Sequence edits in a minibinder against a Sorangium lipoprotein

The surface covered by the binder combined exposed hydrophobic side chains on a helix, strands and loops with polar and charged groups, among them a serine, an aspartate and arginines. It belonged to a Type VI lipoprotein IgE-like C-terminal domain-containing protein from Sorangium. The binder, 66 residues long, consisted of an N-terminal loop and two helices. All structures and binding outcomes described here were computed, and none was measured.

Target sequence: MKRPALRAVLGVSLGVAVVGCGSAQRQIQLTIRPSTDMNESRSCYVLARAIDDKAFATESYDDVAAKAMAPDESVLSSIAVLPGVEQKVTLPVPEKGRIAVYALYRQPADDSWRLLLLATPPEKMELRLMRARMCWASEDRSRGAAGACGTGGEGRR

Starting binder sequence: MFFFKFKASTLAGYLFMLKEFIQMYKDLQQMLKQAKDDKEISEKIEKELKETEKEYIELVEERKKQ

In silico complex, binder last:
Amino acid sequence: MKRPALRAVLGVSLGVAVVGCGSAQRQIQLTIRPSTDMNESRSCYVLARAIDDKAFATESYDDVAAKAMAPDESVLSSIAVLPGVEQKVTLPVPEKGRIAVYALYRQPADDSWRLLLLATPPEKMELRLMRARMCWASEDRSRGAAGACGTGGEGRR
Amino acid sequence: MFFFKFKASTLAGYLFMLKEFIQMYKDLQQMLKQAKDDKEISEKIEKELKETEKEYIELVEERKKQ
Repeated sequence: MKRPALRAVLGVSLGVAVVGCGSAQRQIQLTIRPSTDMNESRSCYVLARAIDDKAFATESYDDVAAKAMAPDESVLSSIAVLPGVEQKVTLPVPEKGRIAVYALYRQPADDSWRLLLLATPPEKMELRLMRARMCWASEDRSRGAAGACGTGGEGRR
Repeated sequence: MFFFKFKASTLAGYLFMLKEFIQMYKDLQQMLKQAKDDKEISEKIEKELKETEKEYIELVEERKKQ
């Protein structure tokens, strides 16, 4: 059946109407801090997606890179990051699934080009993009993900 | 660039790499507009635009030699 009035109202208040499912839309602030030698001193795409553990575990680098070029509904943000230039992005915390963050390095050193955040991630996180690997830091490190800067956690989770 | 792992020797890989360079160039131009008040950042973006264009040209020139 038709829903003309619902189209207009849902378009404006969908975040609020869906909020009935979560009171207030939670957001995190992601500070991206690249080194001057990040990605061989060249720009790097950083992609944030709302996905589940299965998708994160099964998708290849090429699968993810294609979404940076042709975003689907899972893509929360896609930005080009310059070496040595800090950027900040605000991401909505999905009601289902988790935030995954990807740094699409030309030659990733290991599996640290991607991170899967906890379902209730810290409100503020810093991503450090090194030459060929990424790590995160947060004031509330107990709620971060594997791959924290200087604390380990990779290889285990 | 960040997708250079694709083989430029295949037509599909070559076209994908071209698309990546074009998209990066467009994104950098948009960032330059947003950084208009910051001379240091603007200069870094302009340098990256030049490097991106150079790599695009090199990719095209290398393909023509086949």

In the starting model, the binder's loop lay against target Asp62, Leu104 and Arg106. Helix 1 crossed target Met69, Tyr45 and Leu82, while helix 2 met target Arg42, Ser43 and Val85. Each variant was made from and compared with the parent sequence, meaning the best design up to that point. Below, residues belong to the binder unless assigned to the target.

1. The first variant had phenylalanine in place of Asp27 and tryptophan in place of Glu48. Asp27, in helix 1, had hydrogen-bonded to target Tyr45; Glu48, in helix 2, had formed a salt bridge with target Arg42 and hydrogen bonds with target Ser43. It scored far below the parent sequence and could not be placed reliably on the target. Bulky aromatics probably disrupted these polar pairings, although either edit might have been responsible.

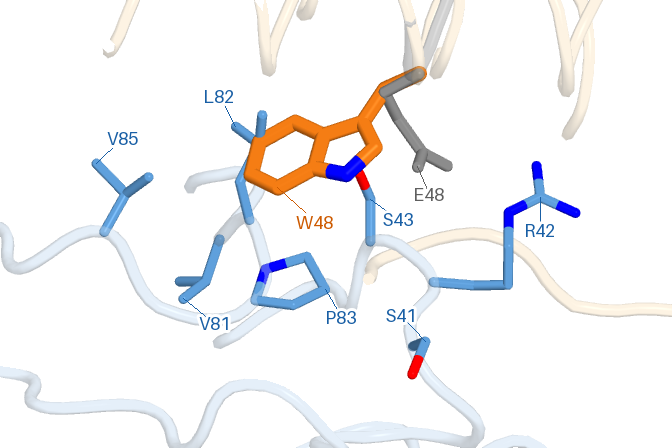
Tryptophan (orange) in place of Glu48 (gray), overlaid on the earlier pose, with target residues including Arg42, Ser43 and Leu82 in blue. Throughout, dashed lines are the polar contacts of just the one model drawn; only those that persist from model to model count as bonds in the text.

2. Proline in place of Asp27 was combined with arginine in place of Glu51. Asp27 had bonded to target Tyr45, whereas Glu51, in helix 2, had only grazed target Arg42. Predicted binding was much weaker, and no dependable pose emerged. Proline may have distorted helix 1, and arginine may have repelled target Arg42.

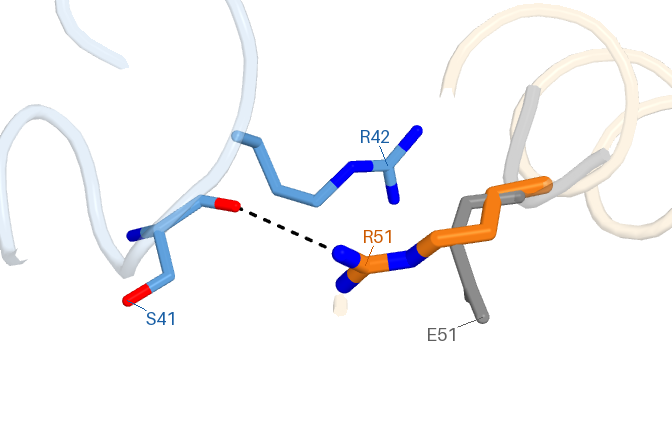
Arginine in place of Glu51, beside target Ser41 and Arg42.

3. Helix 1 received proline in place of Lys19 and tryptophan in place of Met24. Lys19 had rested on target Met69, and Met24 against target Ser43, Tyr45 and Ala80. This variant scored far below the parent sequence, and its binding position was uncertain. A helix broken by proline and a ring too large for the methionine site were both plausible causes.

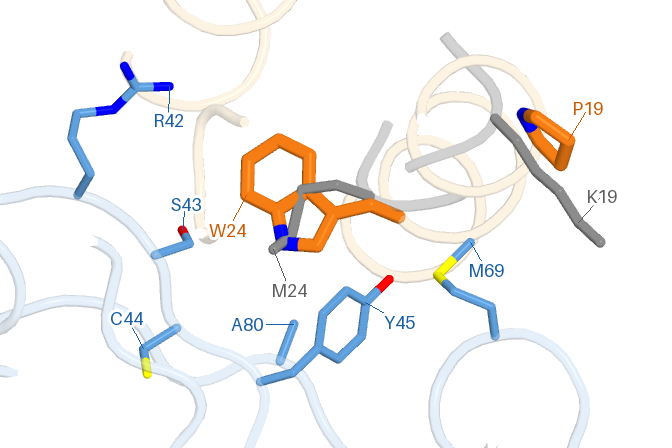
Proline in place of Lys19 and tryptophan in place of Met24, overlaid on the earlier pose near target Tyr45, Met69 and Ala80.

4. The loop received threonine in place of Lys5, which had made only marginal contact with target Arg106 and Pro108. The variant was predicted to bind more tightly and became the parent sequence. Thr5 hydrogen-bonded to target Asp62. The gain probably reflected this bond, or the removal of a positive charge near target Arg106.

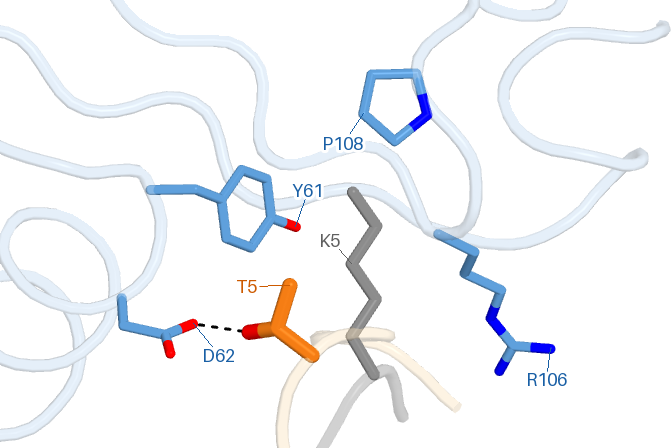
Threonine in place of Lys5, with target Tyr61, Asp62, Arg106 and Pro108.

5. Glutamine in place of Glu48 accompanied aspartate in place of Glu55, both in helix 2. Glu48 had engaged target Arg42, Ser43 and Leu82, and Glu55 had formed salt bridges with target Arg42 and Arg106. The pair scored above the parent sequence and was carried forward. Gln48 gave up its salt bridge but kept the hydrogen bonds to target Ser43, added one to the backbone of target Ser41 and reached target Pro83. Asp55 retained its bridges. Elsewhere, Glu51 now paired with target Arg42 and Phe21 met target Arg106, while Thr5 lost its hydrogen bond. An amide, able to donate hydrogen bonds, may have suited the exposed backbone, but neither edit was tested alone.

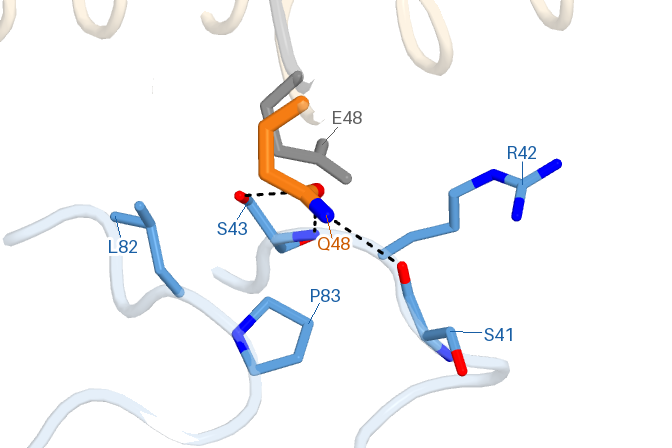
Glutamine in place of Glu48, among target Ser41, Arg42, Ser43, Leu82 and Pro83.

6. This variant carried tyrosine in place of Phe4 and phenylalanine in place of Lys19, which had contacted target Arg106 and Met69, respectively. It scored level with the parent sequence and was not kept. Both new residues retained the old partners, suggesting that the added hydroxyl and ring found little more to engage.

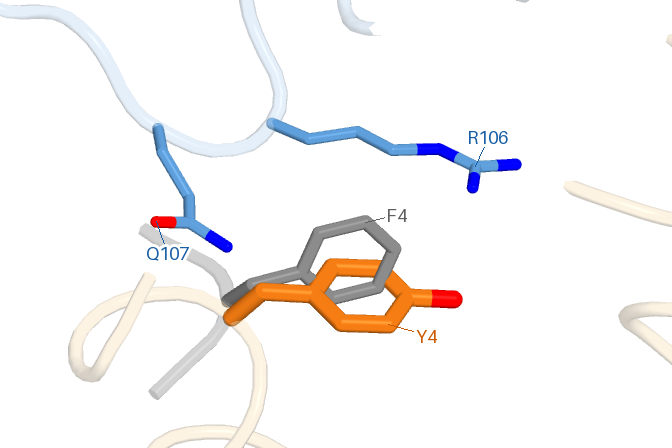
Tyrosine in place of Phe4, near target Arg106 and Gln107.

7. Helix 1 received tyrosine in place of Glu20 and lysine in place of Gln23. Both old residues had lain against target Met69, and Gln23 had also made a backbone hydrogen bond to target Tyr45. Predicted binding was tighter, and this became the parent sequence. Tyr20 and Lys23 each contacted both target Tyr45 and Met69. In the loop, Thr5 bonded to target Asp62 again and Met1 reached target Asp110. The ring and the long lysine chain, jointly or singly, probably covered the hydrophobic patch more fully.

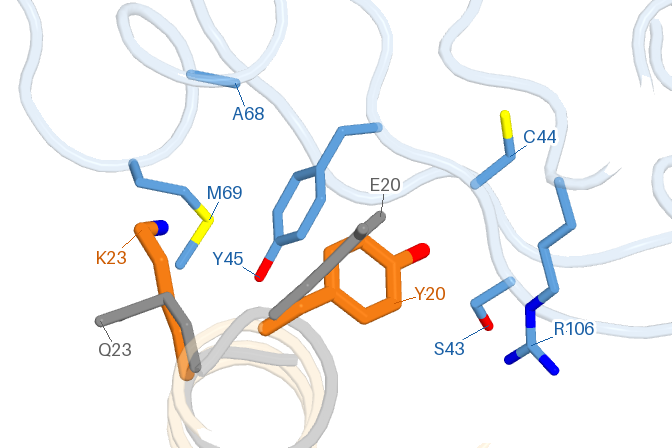
Tyrosine in place of Glu20 and lysine in place of Gln23, with target Tyr45, Ala68 and Met69.

8. Asparagine in place of Phe4 was paired with tyrosine in place of Met31. Phe4 had by now only brushed target Asp62, while Met31, in helix 1, had leaned on target Leu82. Predicted binding was essentially unchanged, and the parent sequence stood. Asn4 made a backbone hydrogen bond to target Asp62, and Tyr31 bonded to target Gln87 and the backbone of target Ala80. These bonds may only have repaid the cost of displacing water.

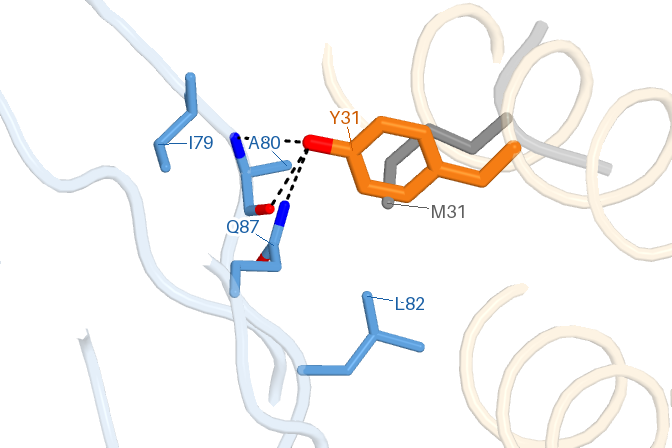
Tyrosine in place of Met31, beside target Ala80, Leu82 and Gln87.

9. Aspartate was introduced in place of both Phe16 and Gln48. Phe16, in helix 1, had covered target Ala65 and Met69, and Gln48 had hydrogen-bonded to target Ser41 and Ser43. The variant scored below the parent sequence. The binder shifted, Asp16 held no lasting contact, and Asp48 kept only a bond to target Ser43 and contact with target Leu82. Lost hydrophobic cover and lost bonds to the target backbone could each have contributed.

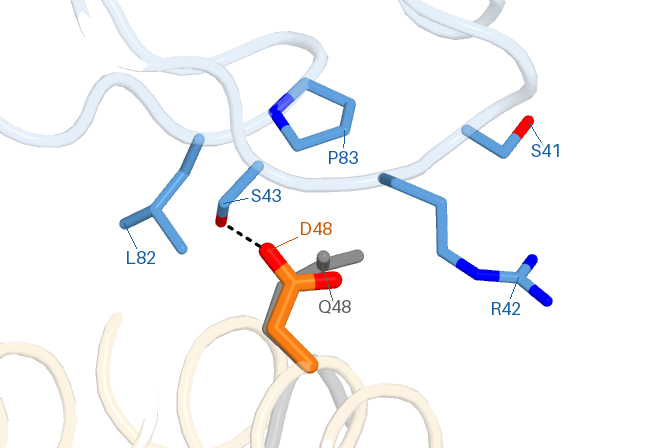
Aspartate in place of Gln48, with target Ser41, Arg42, Ser43 and Leu82.

10. Tyrosine in place of Phe16 came with leucine in place of Met31. Phe16 had contacted target Ala65 and Met69, and Met31 target Leu82. The result scored about the same as the parent sequence, which was retained. Tyr16 preserved the ring's contacts, while Leu31 only skimmed the surface, suggesting that close packing at position 31 was dispensable.

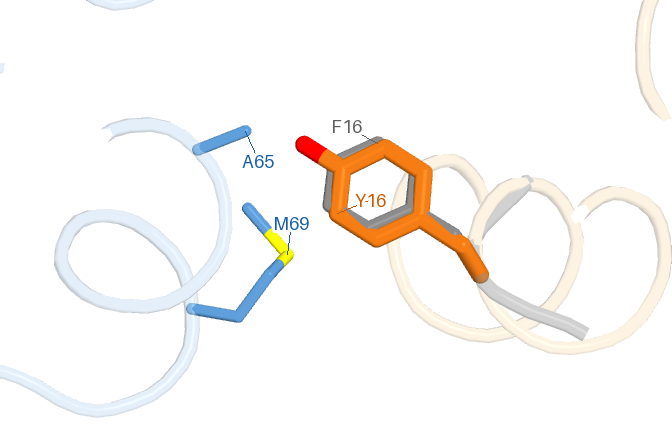
Tyrosine in place of Phe16, next to target Ala65 and Met69.

11. Helix 2 received alanine in place of Lys44, which had lain against target Val85. No clear change in predicted binding followed, and the edit was not adopted. Ala44 scarcely reached target Leu82 and Val85, so the lysine's contact had probably contributed little.

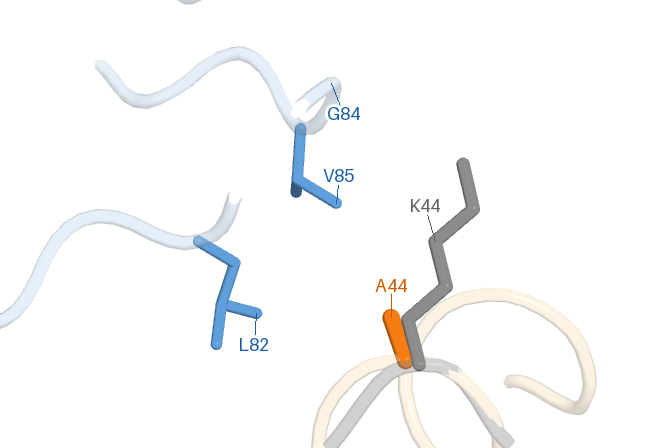
Alanine in place of Lys44, near target Leu82, Gly84 and Val85.

12. Leucine was tested in place of Glu51, a salt-bridge partner of target Arg42. The variant scored on a par with the parent sequence and was set aside. Leu51 still lay against the arginine, and this packing, together with the bridge from Asp55, may have sufficed.

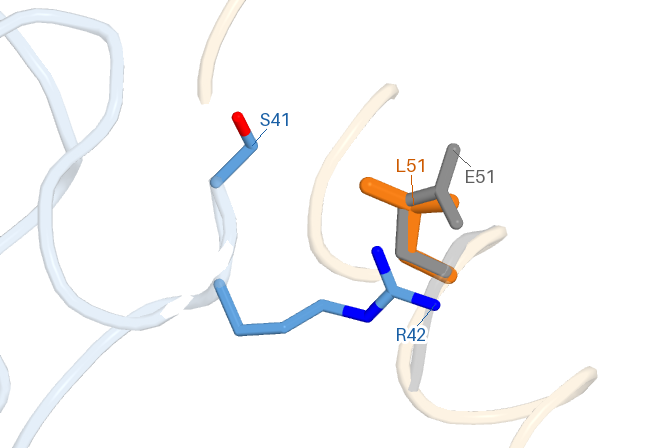
Leucine in place of Glu51, beside target Ser41 and Arg42.

13. This variant had leucine in place of Lys44 and lysine in place of Ile45, helix 2 neighbours that had contacted target Val85 and Leu82, respectively. It was predicted to bind much more weakly. Both new residues kept those partners, so the contacts did not explain the size of the loss. Since position 44 had tolerated alanine, a charge pressed against target Leu82 was the likelier cause, though this was not isolated.

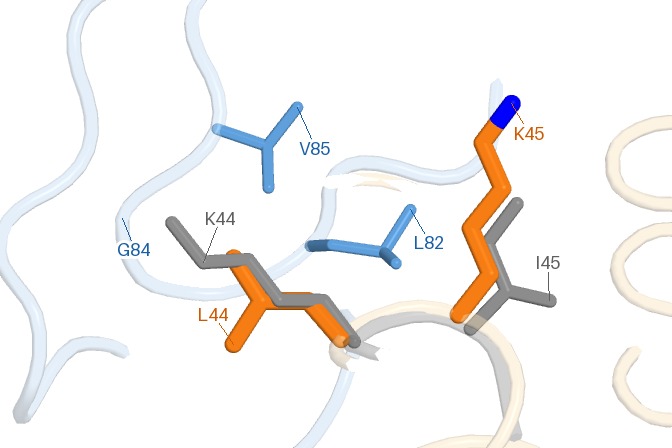
Leucine in place of Lys44 and lysine in place of Ile45, with target Leu82, Gly84 and Val85.

14. Tyrosine in place of Phe16, the residue over target Ala65 and Met69, was next examined alone. It scored much like the parent sequence and was not kept. The binder shifted, yet Tyr16 held both contacts, implying that either aromatic ring could serve.

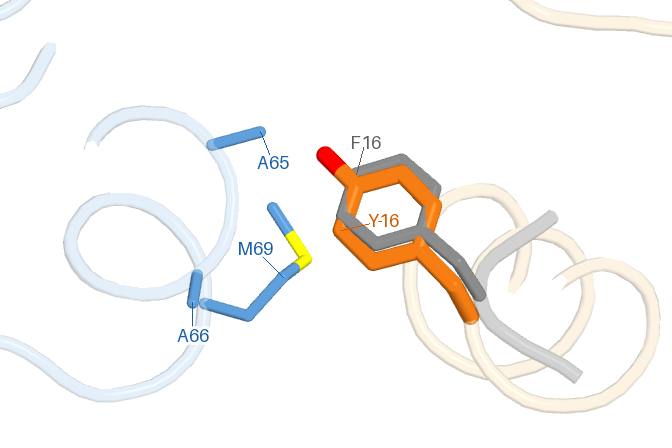
Tyrosine in place of Phe16, with target Ala65, Ala66 and Met69.

15. The loop received glutamate in place of Phe2, which had no persistent target contact in the parent sequence. Predicted binding stayed about the same, and the edit was dropped. Glu2 likewise found no partner, which probably explained the tolerance of such different chemistry.

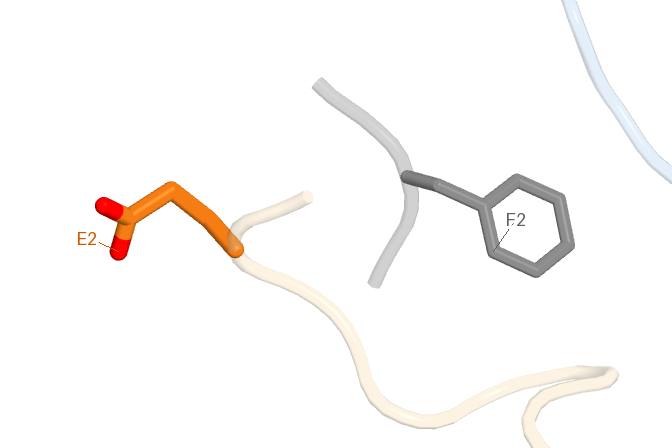
Glutamate in place of Phe2, with the old binder overlaid on the new pose and no target residue close enough to draw.

16. Methionine was introduced in place of both Phe16 and Phe21 in helix 1. The former had covered target Ala65 and Met69, the latter target Arg106. Weaker binding was predicted. In a shifted pose, Met16 contacted target Ala66 instead, and Met21 had no stable partner. Flat, rigid rings seemed to suit one or both sites better than flexible chains.

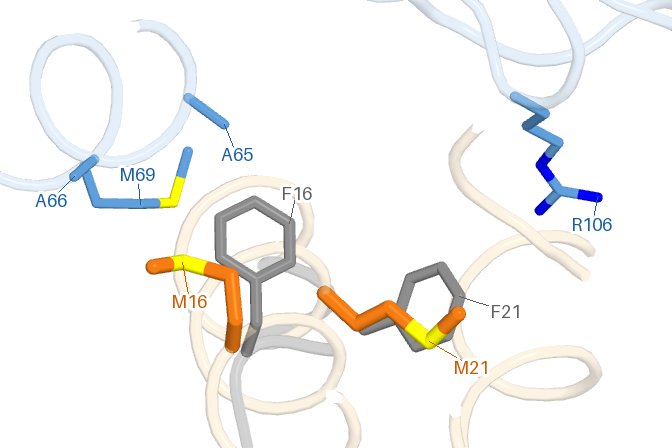
Methionine in place of Phe16 and Phe21, with target Ala65, Ala66, Met69 and Arg106.

17. Arginine in place of Met1 was combined with tryptophan in place of Lys44; the old residues had touched target Asp110 and Val85, respectively. The variant scored below the parent sequence. Arg1 only grazed target Tyr61, while Trp44 contacted target Leu82 and Val85 and hydrogen-bonded to the backbone of target Pro83. However, Ile41 lost target Val85 and Gln48 lost target Arg42. The large ring may have displaced its neighbours, although an effect of Arg1 could not be excluded.

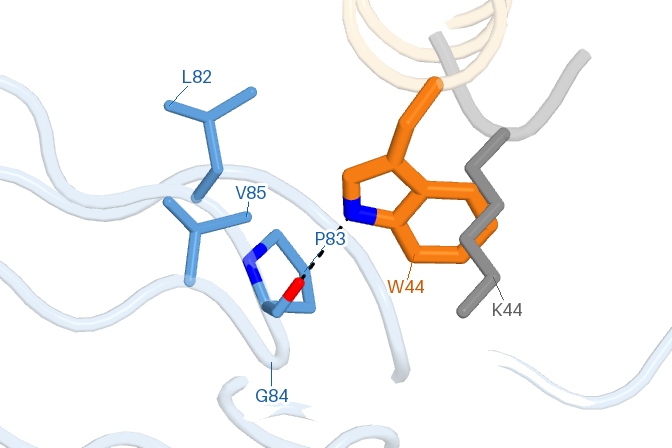
Tryptophan in place of Lys44, beside target Leu82, Pro83, Gly84 and Val85.

18. The loop received arginine in place of Phe2, which had lacked a stable partner, and tyrosine in place of Phe4, which had brushed target Asp62. The variant scored level with the parent sequence and did not replace it. The pose shifted, and Arg2 made only slight contact. Tyr4 met target Tyr61 and Pro108 and formed a main-chain hydrogen bond with target Arg106, but Phe3 and Thr5 lost target Tyr61. The loop apparently exchanged one set of contacts for another of similar worth.

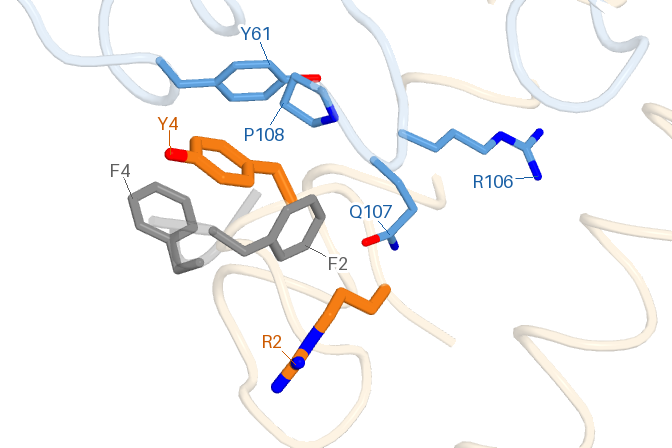
Arginine in place of Phe2 and tyrosine in place of Phe4, with the old binder overlaid on the new pose near target Tyr61, Arg106 and Pro108.

The best design was variant 7, which scored far above the starting binder and had a confidently modelled interface. It carried threonine in place of Lys5, tyrosine in place of Glu20, lysine in place of Gln23, glutamine in place of Glu48 and aspartate in place of Glu55.

Final binder sequence: MFFFTFKASTLAGYLFMLKYFIKMYKDLQQMLKQAKDDKEISEKIEKQLKETEKDYIELVEERKKQ

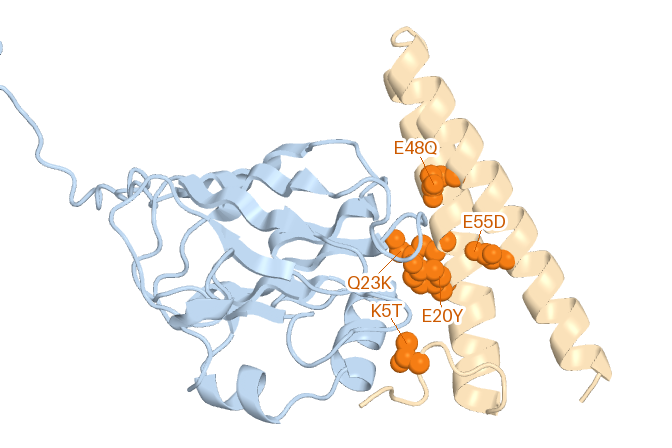
The final complex, with the target in pale blue, the binder in pale orange and side chains that differ from the start as orange spheres.

Overall, the predictions favored hydrophobic cover along helix 1: phenylalanine or tyrosine at position 16 over target Ala65 and Met69, Tyr20 and Lys23 across target Tyr45 and Met69, and Phe21 against target Arg106. They also favored keeping a flexible methionine at 24 and a hydrogen-bonding aspartate at 27, both beside target Tyr45. On helix 2, the preferred arrangement was a nonpolar residue at 45 against target Leu82, an amide at 48 bonding to target Ser41 and Ser43, and an acid at 55 between target Arg42 and Arg106. In the loop, threonine at 5, near target Asp62, was the only gain traced to a single edit; the other preferences rested mostly on paired edits and were less certain.

Positions 2, 4 and 31 tolerated the substitutions tried, as did 44 with alanine and 51 with leucine, and extra contacts alone did not ensure tighter predicted binding. The predictions disfavored variants with proline in helix 1, bulky aromatics at 24, 27, 44 or 48, aspartate at 16 and 48, loss of the rings at 16 and 21, or positive charge at 45 or 51.